Designing an antibody against a DUF6129 protein

The target is a DUF6129 domain-containing protein from Betaproteobacteria, its residues written without a prefix: MISNDILGAVAAMVSEQGAGEAVVSTMRVRWPNLRFTYCSDDDMPPRLGPALTGPGFNLYLIANGDHCLALTKDPDVAIGVVVAEVVED

The starting antibody Fv, with heavy (H:) and light (L:) chains each numbered sequentially: VH: EVKLVESGGGLVQPGGSLRLSCATSGFNELFSNEAWVRQPPGKALEWLAFIQNIPGFITTDYSASVKGRFTISRDNSQSILYLQMNTLRAEDSATYYCARSADDETPFPYWGQGTLVTVSA VL: QVLMTQTPLSLPVSLGDQASISCRSSQSLLDSEGDSMLEWYLQKPGQSPKLLIYKASNRASGVPDRFSGSGSGTDFTLKISRVEAEDLGVYYCFQIMKFPRTFGGGTKLEIK

The predicted pose of the binder on its target:
């Protein structure tokens, strides 16, 4: 599970340091029992929007679904965060 | 366009090994649910192996009939799904299909045309 | 592992008939969101399987509306309102609620 405090701290770290592998590596050290990854927002499927939007990034939550891993907006079931960089046109 | 093409099938002796490839194109590499399914001649479809690739998460699972003998894997840089088949038996003779979801959803609208594996002495 | 039982094994029909195919699972396929994680596939002779129905009742893109799926939990039905020659082949139900995923044994739809 990922509390609102954790999600807020993740968002703050991305806002301060920028979206990328470097900030995600720091998150893995800070929360070793959670999963973190980075990708372009263009690679995210359109089915479910982000759990949190920020300047130049979106955060998505991943959970163990009933039948496979799934995107979720429910932080109580989340096991990880995708930091997705938003590239402006 | 979206496309799956299996290759690597052929004739192999019992106890042998074979690696099947499934070339994929037109898909998002980071959000894939992919599977291998086989069909012995004249028999029902049998699900064999599953791989889910969500960023930061790789999950695999296997049917009991192949667990420990077969390994599913993916090379994302080349967009190739693999099935490594070891310790082959006559009952592994079948047409092997790869299949893939559209995104992180579960149904498989995309299938290859299959590759034939024959295991015989 | 979830056992999927299809009936009948063979279903002879005349063109234009309604066809009904049953699939029963040994465990509930209902997920926590209320969806039944059951799919239907058609394999025409010499072809790869084709997705028809997902989540028990949703038609896949390009599937004619003469195909309908129904049921929930453990008992599922695929109906074809007016069988056409293109509908002949083997129908499989497939559960995705539990690992390992499992197919039913198939139902061959064939001309009388």
């Amino acid at each position: 599970m990922i509390s609102n405090d954790i999600l807020g701290a993740v968002a703050a770290m991305v806002s301060e340091q920028g979206a990328g592998e470097a900030v995600v590596s720091t998150m893995r050290v800070r929360w070793p029992n959670l999963r973190f990854t980075y990708c372009s927002d263009d690679d995210m499927p359109p089915r479910l929007g982000p759990a949190l939007t920020g300047p130049g990034f979106n955060l998505y939550l991943i959970a163990n679904g009933d039948h496979c891993l799934a995107l979720t907006k429910d932080p109580d079931v989340a096991i990880g965060v995708v930091v997705a960089e938003v590239v402006e046109d | 366009e979206v496309k799956l093409v299996e290759s690597g099938g052929g004739l192999v002796q019992p106890g042998g090994s074979l690696r099947l490839s499934c070339a994929t194109s037109g898909f998002n590499e980071l959000f894939s649910n992919e599977a291998w399914v086989r069909q012995p001649p004249g028999k029902a479809l049998e699900w064999l192996a599953f791989i889910q690739n969500i960023p930061g998460f790789i999950t695999t699972d296997y049917s009991a009939s192949v667990k420990g003998r077969f390994t599913i894997s993916r090379d994302n840089s080349q967009s190739i799904l693999y099935l490594q088949m070891n310790t082959l038996r006559a009952e592994d003779s079948a047409t092997y299909y790869c299949a893939r979801s559209a995104d992180d959803e579960t149904p498989f609208p995309y299938w290859g045309q299959g590759t034939l594996v024959t295991v015989s002495a | 592992q979830v056992l999927m039982t299809q009936t009948p094994l063979s279903l002879p029909v005349s063109l234009g008939d309604q066809a009904s195919i049953s699939c029963r699972s040994s465990q509930s396929l209902l997920d926590s969101e209320g969806d039944s994680m059951l799919e239907w596939y058609l394999q025409k002779p010499g072809q790869s399987p084709k997705l028809l129905i997902y989540k028990a009742s949703n038609r896949a893109s390009g599937v004619p509306d003469r195909f309908s799926g129904s049921g929930s939990g453990t008992d599922f039905t695929l109906k074809i309102s007016r069988v056409e020659a293109e509908d002949l082949g083997v129908y499989y139900c497939f559960q995705i609620m539990k690992f390992p995923r499992t197919f039913g044994g198939g139902t061959k739809l064939e001309i009388k």

All structures and binding effects here are predicted by computation, not measured.

Problem. A mutant has valine in place of H:Pro55, asparagine in place of L:Ser36 and leucine in place of L:Ile96. The proline, in CDR-H2, rests on Thr37; the serine has no steady contact, and the isoleucine grazes His67. Do these substitutions reduce predicted affinity?

Solution. No, they raise it greatly, and this mutant becomes the current lead. H:Val55 hydrogen-bonds to Thr37 through its backbone and meets Cys39, Met44 and Val82, while the light-chain positions gain nothing. Valine probably matters most, supplying the backbone NH that proline lacks and a compact hydrophobic side chain.

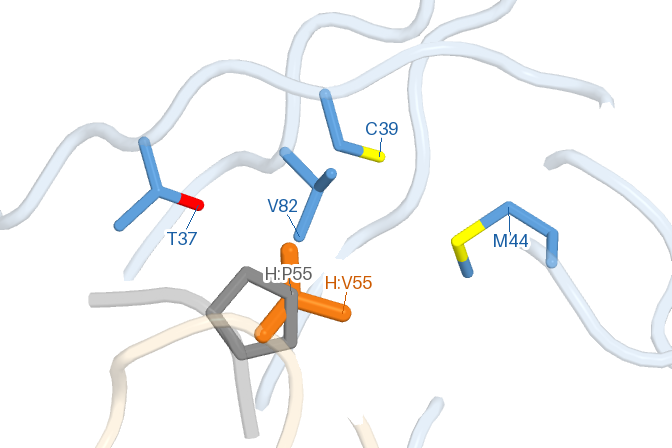
Valine in place of H:Pro55 near Thr37, Cys39, Met44 and Val82, with the old side chain gray, the new orange and the target blue. Each close-up shows one of several predicted models, with close polar atoms joined by dashes; the description keeps to bonds found in a majority of the models.

Problem. Consider arginine in place of L:Asp31 and histidine in place of L:Met97. The aspartate, in CDR-L1, hydrogen-bonds to His67 and lies against the like-charged Asp66; the methionine brushes both. Is the modelled complex strengthened or weakened?

Solution. Greatly weakened. L:Arg31 finds no steady partner, L:His97 only skims Asp66, and L:Ser32 loses its hydrogen bonds to Asp66. The aspartate's fit may matter more than the repulsion.

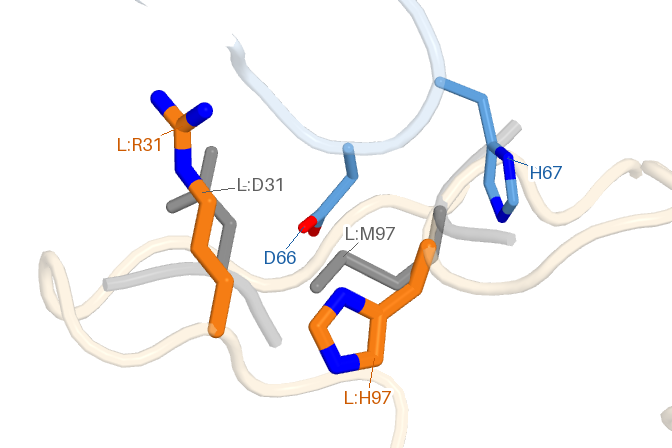
Arginine in place of L:Asp31 and histidine in place of L:Met97, with Asp66 and His67.

Problem. Take tryptophan in place of H:Phe57 and lysine in place of H:Asp104. The phenylalanine lies against Arg35, Thr37, Ile62 and Gly80; the aspartate, in CDR-H3, forms a salt bridge with Arg47. In what direction, if any, does predicted binding move?

Solution. Sharply downward. H:Trp57 trades Thr37 and Gly80 for Leu69 and Ile79, H:Val55 loses its backbone bond, and H:Lys104 cannot pair with Arg47. Both the larger ring and the reversed charge could be responsible.

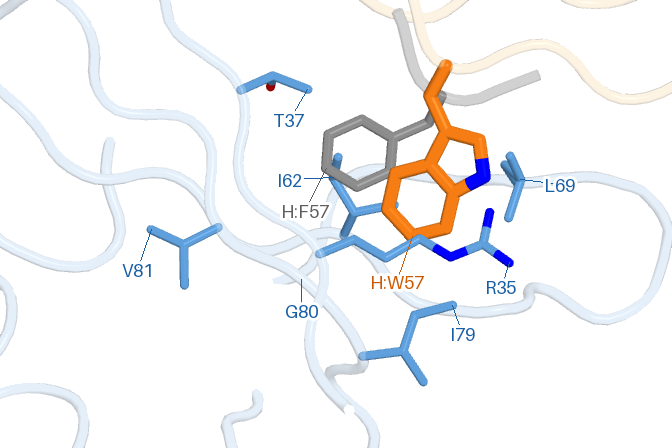
Tryptophan in place of H:Phe57, with Arg35, Thr37, Ile62, Leu69, Ile79 and Gly80.

Problem. This mutant has leucine in place of H:Val55 and alanine in place of H:Thr106. The valine touches Thr37, Cys39, Met44 and Val82; the threonine grazes His67 and Cys68. What is the expected affinity change?

Solution. A large decrease. H:Leu55 keeps valine's partners, H:Ala106 has none, and H:Phe57 leaves Gly80. These modest changes hardly explain the drop, though leucine may fit less comfortably.

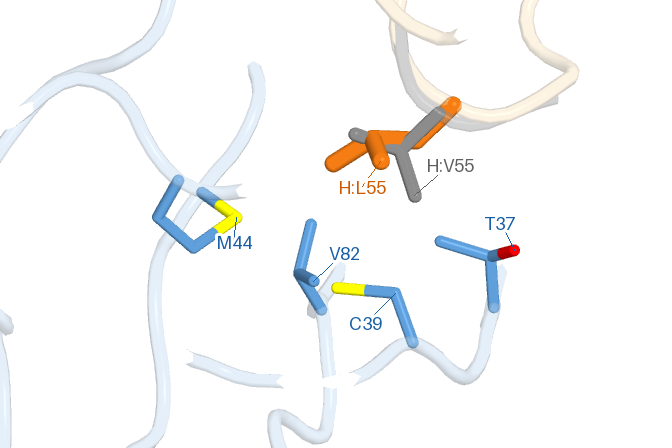
Leucine in place of H:Val55, with Thr37, Cys39, Met44 and Val82.

Problem. Try valine in place of H:Phe31, tyrosine in place of H:Gln52 and glutamine in place of L:Met37. The phenylalanine covers Met44 and Pro45, the glutamine touches Cys68 and bonds to Leu69's backbone, and the methionine leans on His67. Claim: this mutant is predicted to bind better than the current lead. Agree or disagree?

Solution. Disagree; it fares far worse. The model cannot place it reliably, so its contacts are unknown. Disturbing several anchors together may simply be too much.

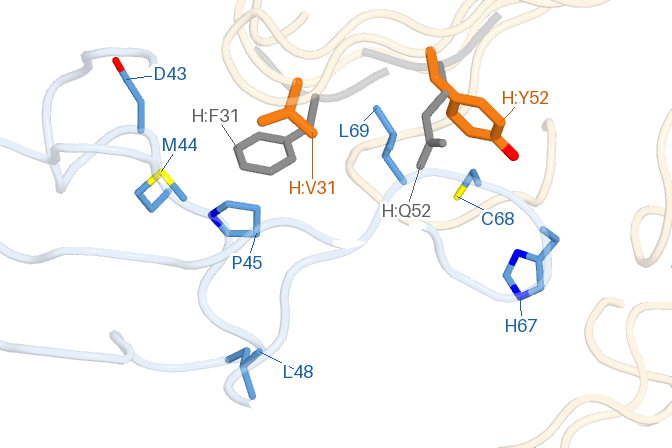
Valine in place of H:Phe31 and tyrosine in place of H:Gln52, with Met44, Pro45, Cys68 and Leu69.

Problem. In CDR-H3, put glutamate in place of both H:Ala102, which has no steady contact, and H:Thr106, which brushes His67 and Cys68. Is this mutant expected to bind less well than the current lead?

Solution. No; better binding is predicted, and this becomes the current lead. H:Glu106 hydrogen-bonds to His67 and rests on Cys68, and H:Asp103 meets Pro45, although H:Val55 leaves Met44. H:Glu102 has no steady partner, so the longer reach of H:Glu106 is the likelier cause.

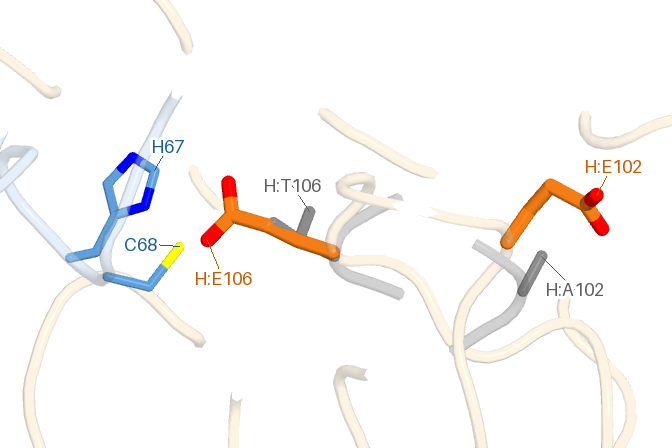
Glutamate in place of H:Thr106 and H:Ala102, with His67 and Cys68.

Problem. In CDR-L3, put aspartate in place of L:Leu96, isoleucine in place of L:Met97 and glutamate in place of L:Arg101. The leucine and methionine graze the Asp66–His67 loop; the arginine lies against His67 and bonds to its backbone. Does this reduce predicted affinity?

Solution. Yes, greatly. Both new acids hydrogen-bond to His67 and L:Ile97 skims the loop, but the arginine's backbone bond goes, as do heavy-chain contacts with Cys39, Gly80 and Leu69. More negative charge near Asp66 and H:Glu106 may outweigh the new bonds.

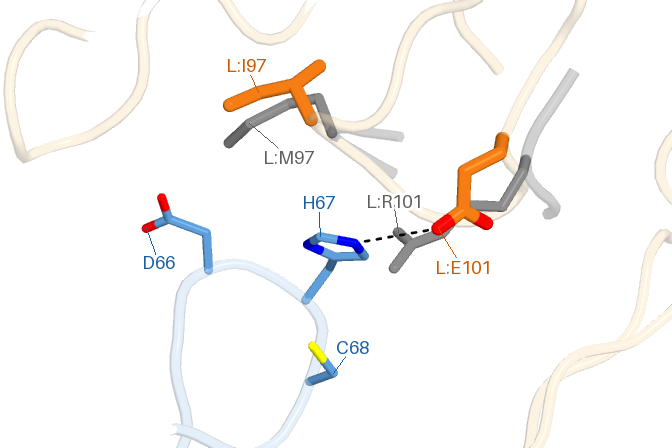
Glutamate in place of L:Arg101 and isoleucine in place of L:Met97, with Asp66, His67 and Cys68.

Problem. Now combine arginine in place of L:Asp31 with glutamine in place of L:Met37. Both original residues touch His67, and the aspartate also adjoins Asp66. Does this strengthen or weaken the predicted complex?

Solution. It weakens it greatly. Neither newcomer holds a contact, and H:Gln52 and H:Ile54 slip off Cys68 and Leu69 respectively. Losing the grip around His67 plausibly unsettles the neighboring interface.

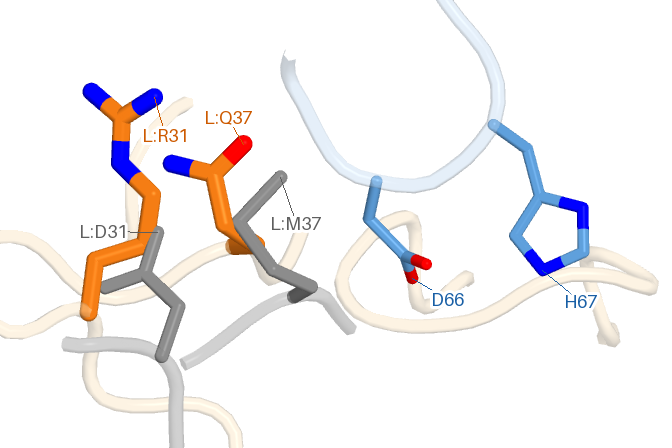
Arginine in place of L:Asp31 and glutamine in place of L:Met37, with Asp66 and His67.

Problem. Consider threonine in place of H:Ser32, which has no steady contact, and aspartate in place of L:Glu33, which grazes Asp66. Which way, if at all, does computed binding move?

Solution. Upward, making this the current lead. Neither new residue touches the target steadily, so contacts do not explain the gain. Perhaps the shorter acid keeps its charge farther from Asp66.

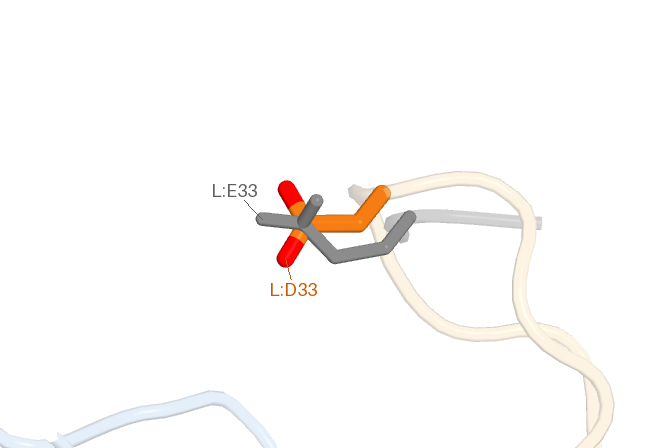
Aspartate in place of L:Glu33, with no target residue close enough to draw.

Problem. Take alanine in place of both H:Ser101 and H:Pro107, neither in steady contact, and serine in place of L:Phe99, which brushes His67. What affinity change is expected?

Solution. None to speak of, so the current lead stays. The new residues make no steady contacts, and the old ones apparently contributed little.

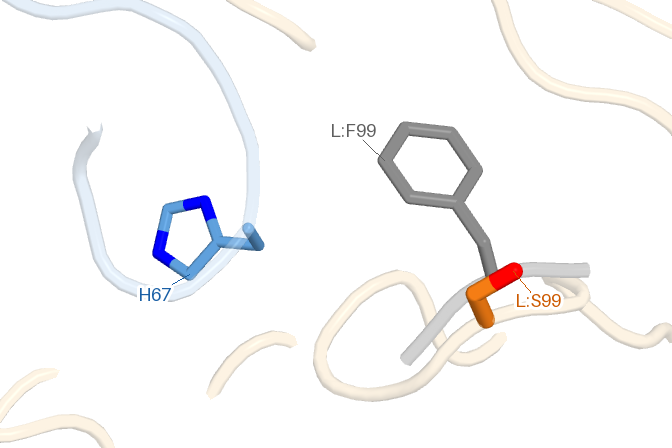
Serine in place of L:Phe99, with His67.

Problem. This mutant has alanine in place of L:Leu96 and histidine in place of L:Phe99; both original residues graze His67. Claim: it is a better predicted binder than the current lead. Agree or disagree?

Solution. Disagree; it is predicted to bind worse. L:His99 bonds to the His67 backbone and L:Ala96 still skims His67, but H:Glu105 loses its salt bridge with Arg47 and H:Asp104 moves from Leu48 to Pro45. The new bond may not repay those losses.

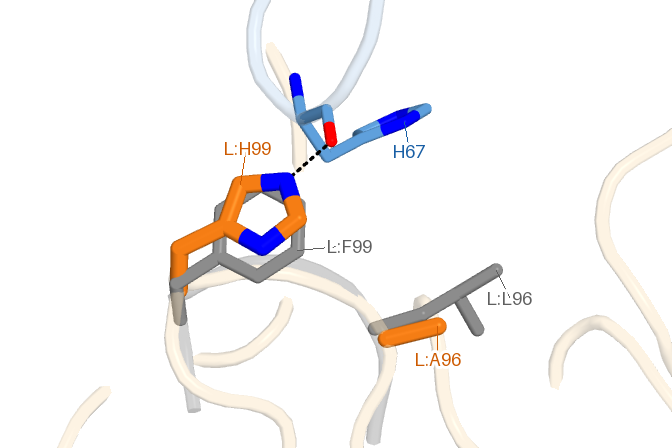
Histidine in place of L:Phe99 and alanine in place of L:Leu96, with His67.

Problem. Try proline in place of H:Glu29, alanine in place of H:Ser101 and serine in place of L:Phe99. Only the phenylalanine touches the target, lightly, at His67. Is this mutant expected to bind less well than the current lead?

Solution. Yes, its predicted binding is weaker. The new residues have no steady partners, and although H:Asp103 pairs with Arg47, contacts with Cys39, Pro45 and Leu48 are lost. The alanine and serine were tolerated earlier alongside H:Ala107, so suspicion falls on proline constraining CDR-H1.

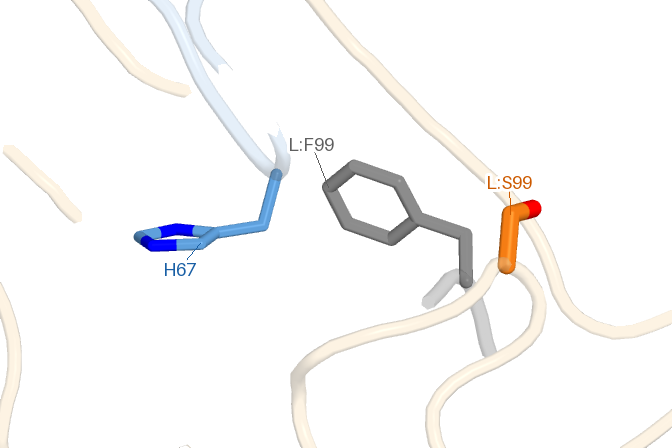
Serine in place of L:Phe99, beside His67.

Problem. Put glutamate in place of H:Asp104, isoleucine in place of L:Met37 and tyrosine in place of L:Arg101. The aspartate pairs with Arg47 and touches Leu48, the methionine rests on His67, and the arginine bonds to the His67 backbone. Does this reduce modelled affinity?

Solution. Yes, greatly. H:Glu104 keeps the salt bridge but shifts from Leu48 to Cys68, Leu69 and Ala70. The light-chain replacements preserve their His67 contacts, yet H:Glu106 loses its bond there. Similar chemistry in different shapes may distort the fit.

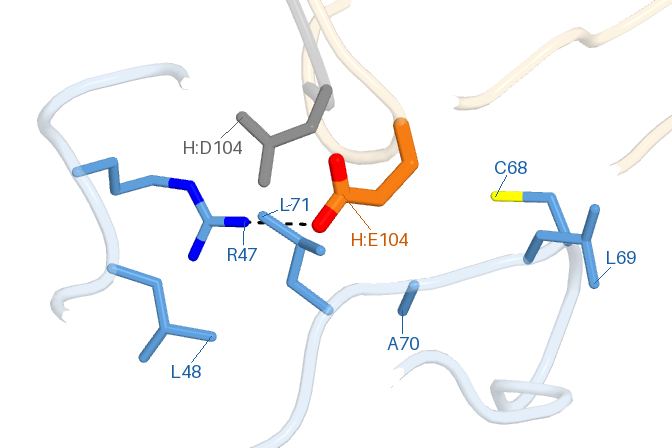
Glutamate in place of H:Asp104, with Arg47, Leu48, Cys68, Leu69 and Ala70.

Problem. Take tryptophan in place of H:Phe31, which covers Met44, Pro45 and Leu48, and threonine in place of L:Arg101, which bonds to the His67 backbone. Is the computed complex strengthened or weakened?

Solution. Greatly weakened. H:Trp31 keeps Pro45 and reaches Leu71 but abandons Met44 and Leu48, while L:Thr101 has no steady contact. The ring may be too large and the threonine too short.

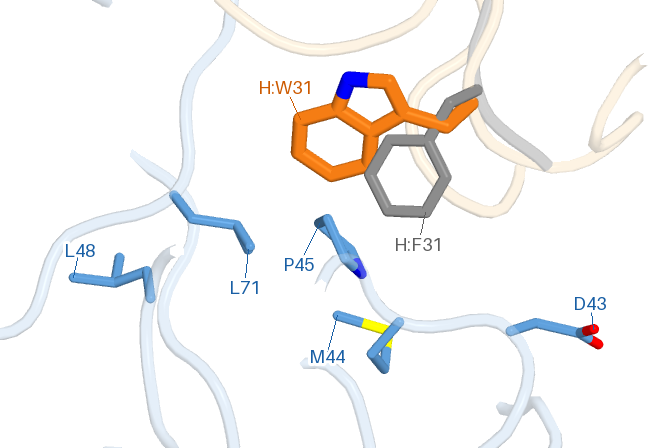
Tryptophan in place of H:Phe31, with Met44, Pro45, Leu48 and Leu71.

Problem. Consider proline in place of H:Glu106 and asparagine in place of L:Asp31. Both acids hydrogen-bond to His67; the glutamate also touches Cys68, and the aspartate Asp66. In what direction, if any, does predicted binding move?

Solution. Downward. Neither replacement keeps a steady contact, and the binder shifts on the target. Asparagine, like arginine before it, fails to hold His67, suggesting that this histidine favors acidic partners at these positions.

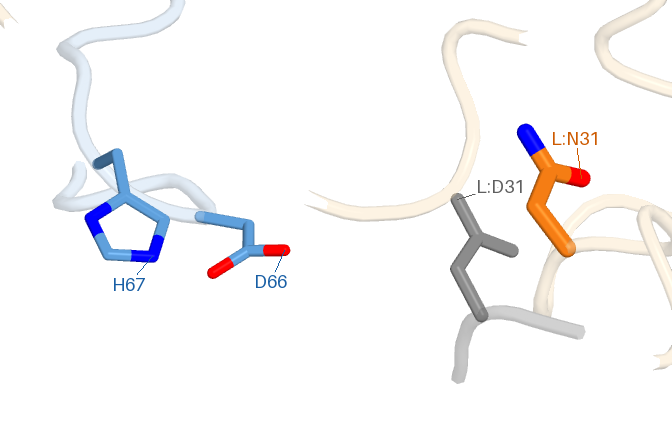
Asparagine in place of L:Asp31, with Asp66 and His67.

Problem. Try glutamine in place of H:Asn28, glycine in place of L:Ser32 and phenylalanine in place of L:Leu96. The asparagine bonds to the Asp43 backbone, the serine bonds to Asp66 through backbone and side chain, and the leucine grazes His67. What is the expected affinity change?

Solution. A large decrease. H:Gln28 loses Asp43, L:Gly32 keeps only the backbone bond, and L:Phe96 still just brushes His67. H:Gly56 also loses its backbone bond to Arg35. These short polar side chains probably help position their loops.

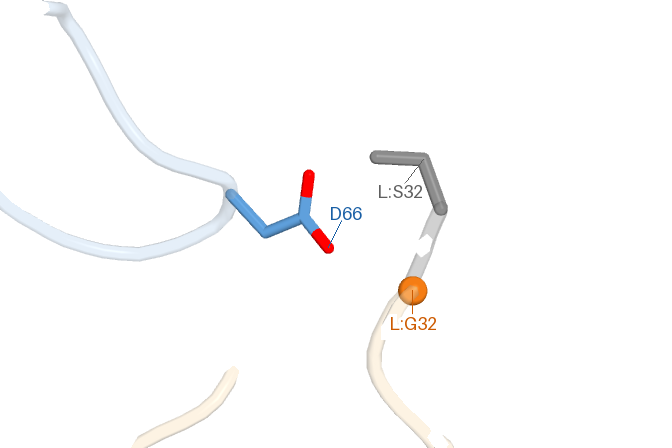
Glycine in place of L:Ser32, with Asp66.

The best design carries H:Thr32, H:Val55, H:Glu102, H:Glu106, L:Asp33, L:Asn36 and L:Leu96. Its interface is confidently modelled, and it is predicted to bind far better than the start: VH: EVKLVESGGGLVQPGGSLRLSCATSGFNELFTNEAWVRQPPGKALEWLAFIQNIVGFITTDYSASVKGRFTISRDNSQSILYLQMNTLRAEDSATYYCARSEDDEEPFPYWGQGTLVTVSA VL: QVLMTQTPLSLPVSLGDQASISCRSSQSLLDSDGDNMLEWYLQKPGQSPKLLIYKASNRASGVPDRFSGSGSGTDFTLKISRVEAEDLGVYYCFQLMKFPRTFGGGTKLEIK

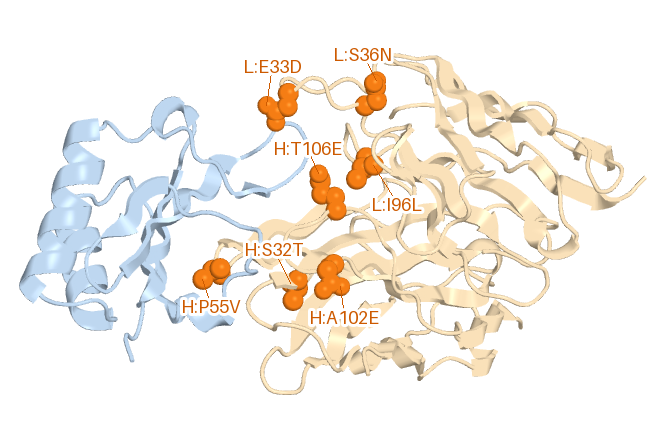
The final complex, target pale blue and binder pale orange, with side chains that differ from the start as orange spheres.

What does this target want? Along its strands, the predictions favor backbone hydrogen bonds from H:Val55 and H:Gly56 to Thr37 and Arg35, hydrophobic packing from H:Ile54, H:Val55 and H:Phe57, and H:Gln52 bonding to Leu69. Around Asp43 to Leu48, they favor a short amide at H:Asn28, hydrophobic cover from H:Leu30 and H:Phe31, and the acids H:Asp104 and H:Glu105 facing Arg47. His67 is best served by the acids H:Glu106 and L:Asp31 together with L:Met37 and L:Arg101, and Asp66 by the hydroxyl of L:Ser32.

The predictions argue against enlarging well-seated hydrophobic residues, reversing charges at contact positions, putting proline at H:29 or H:106, and gaining a hydrogen bond at the expense of existing contacts. Because every mutant combines substitutions, each single-position preference remains an inference.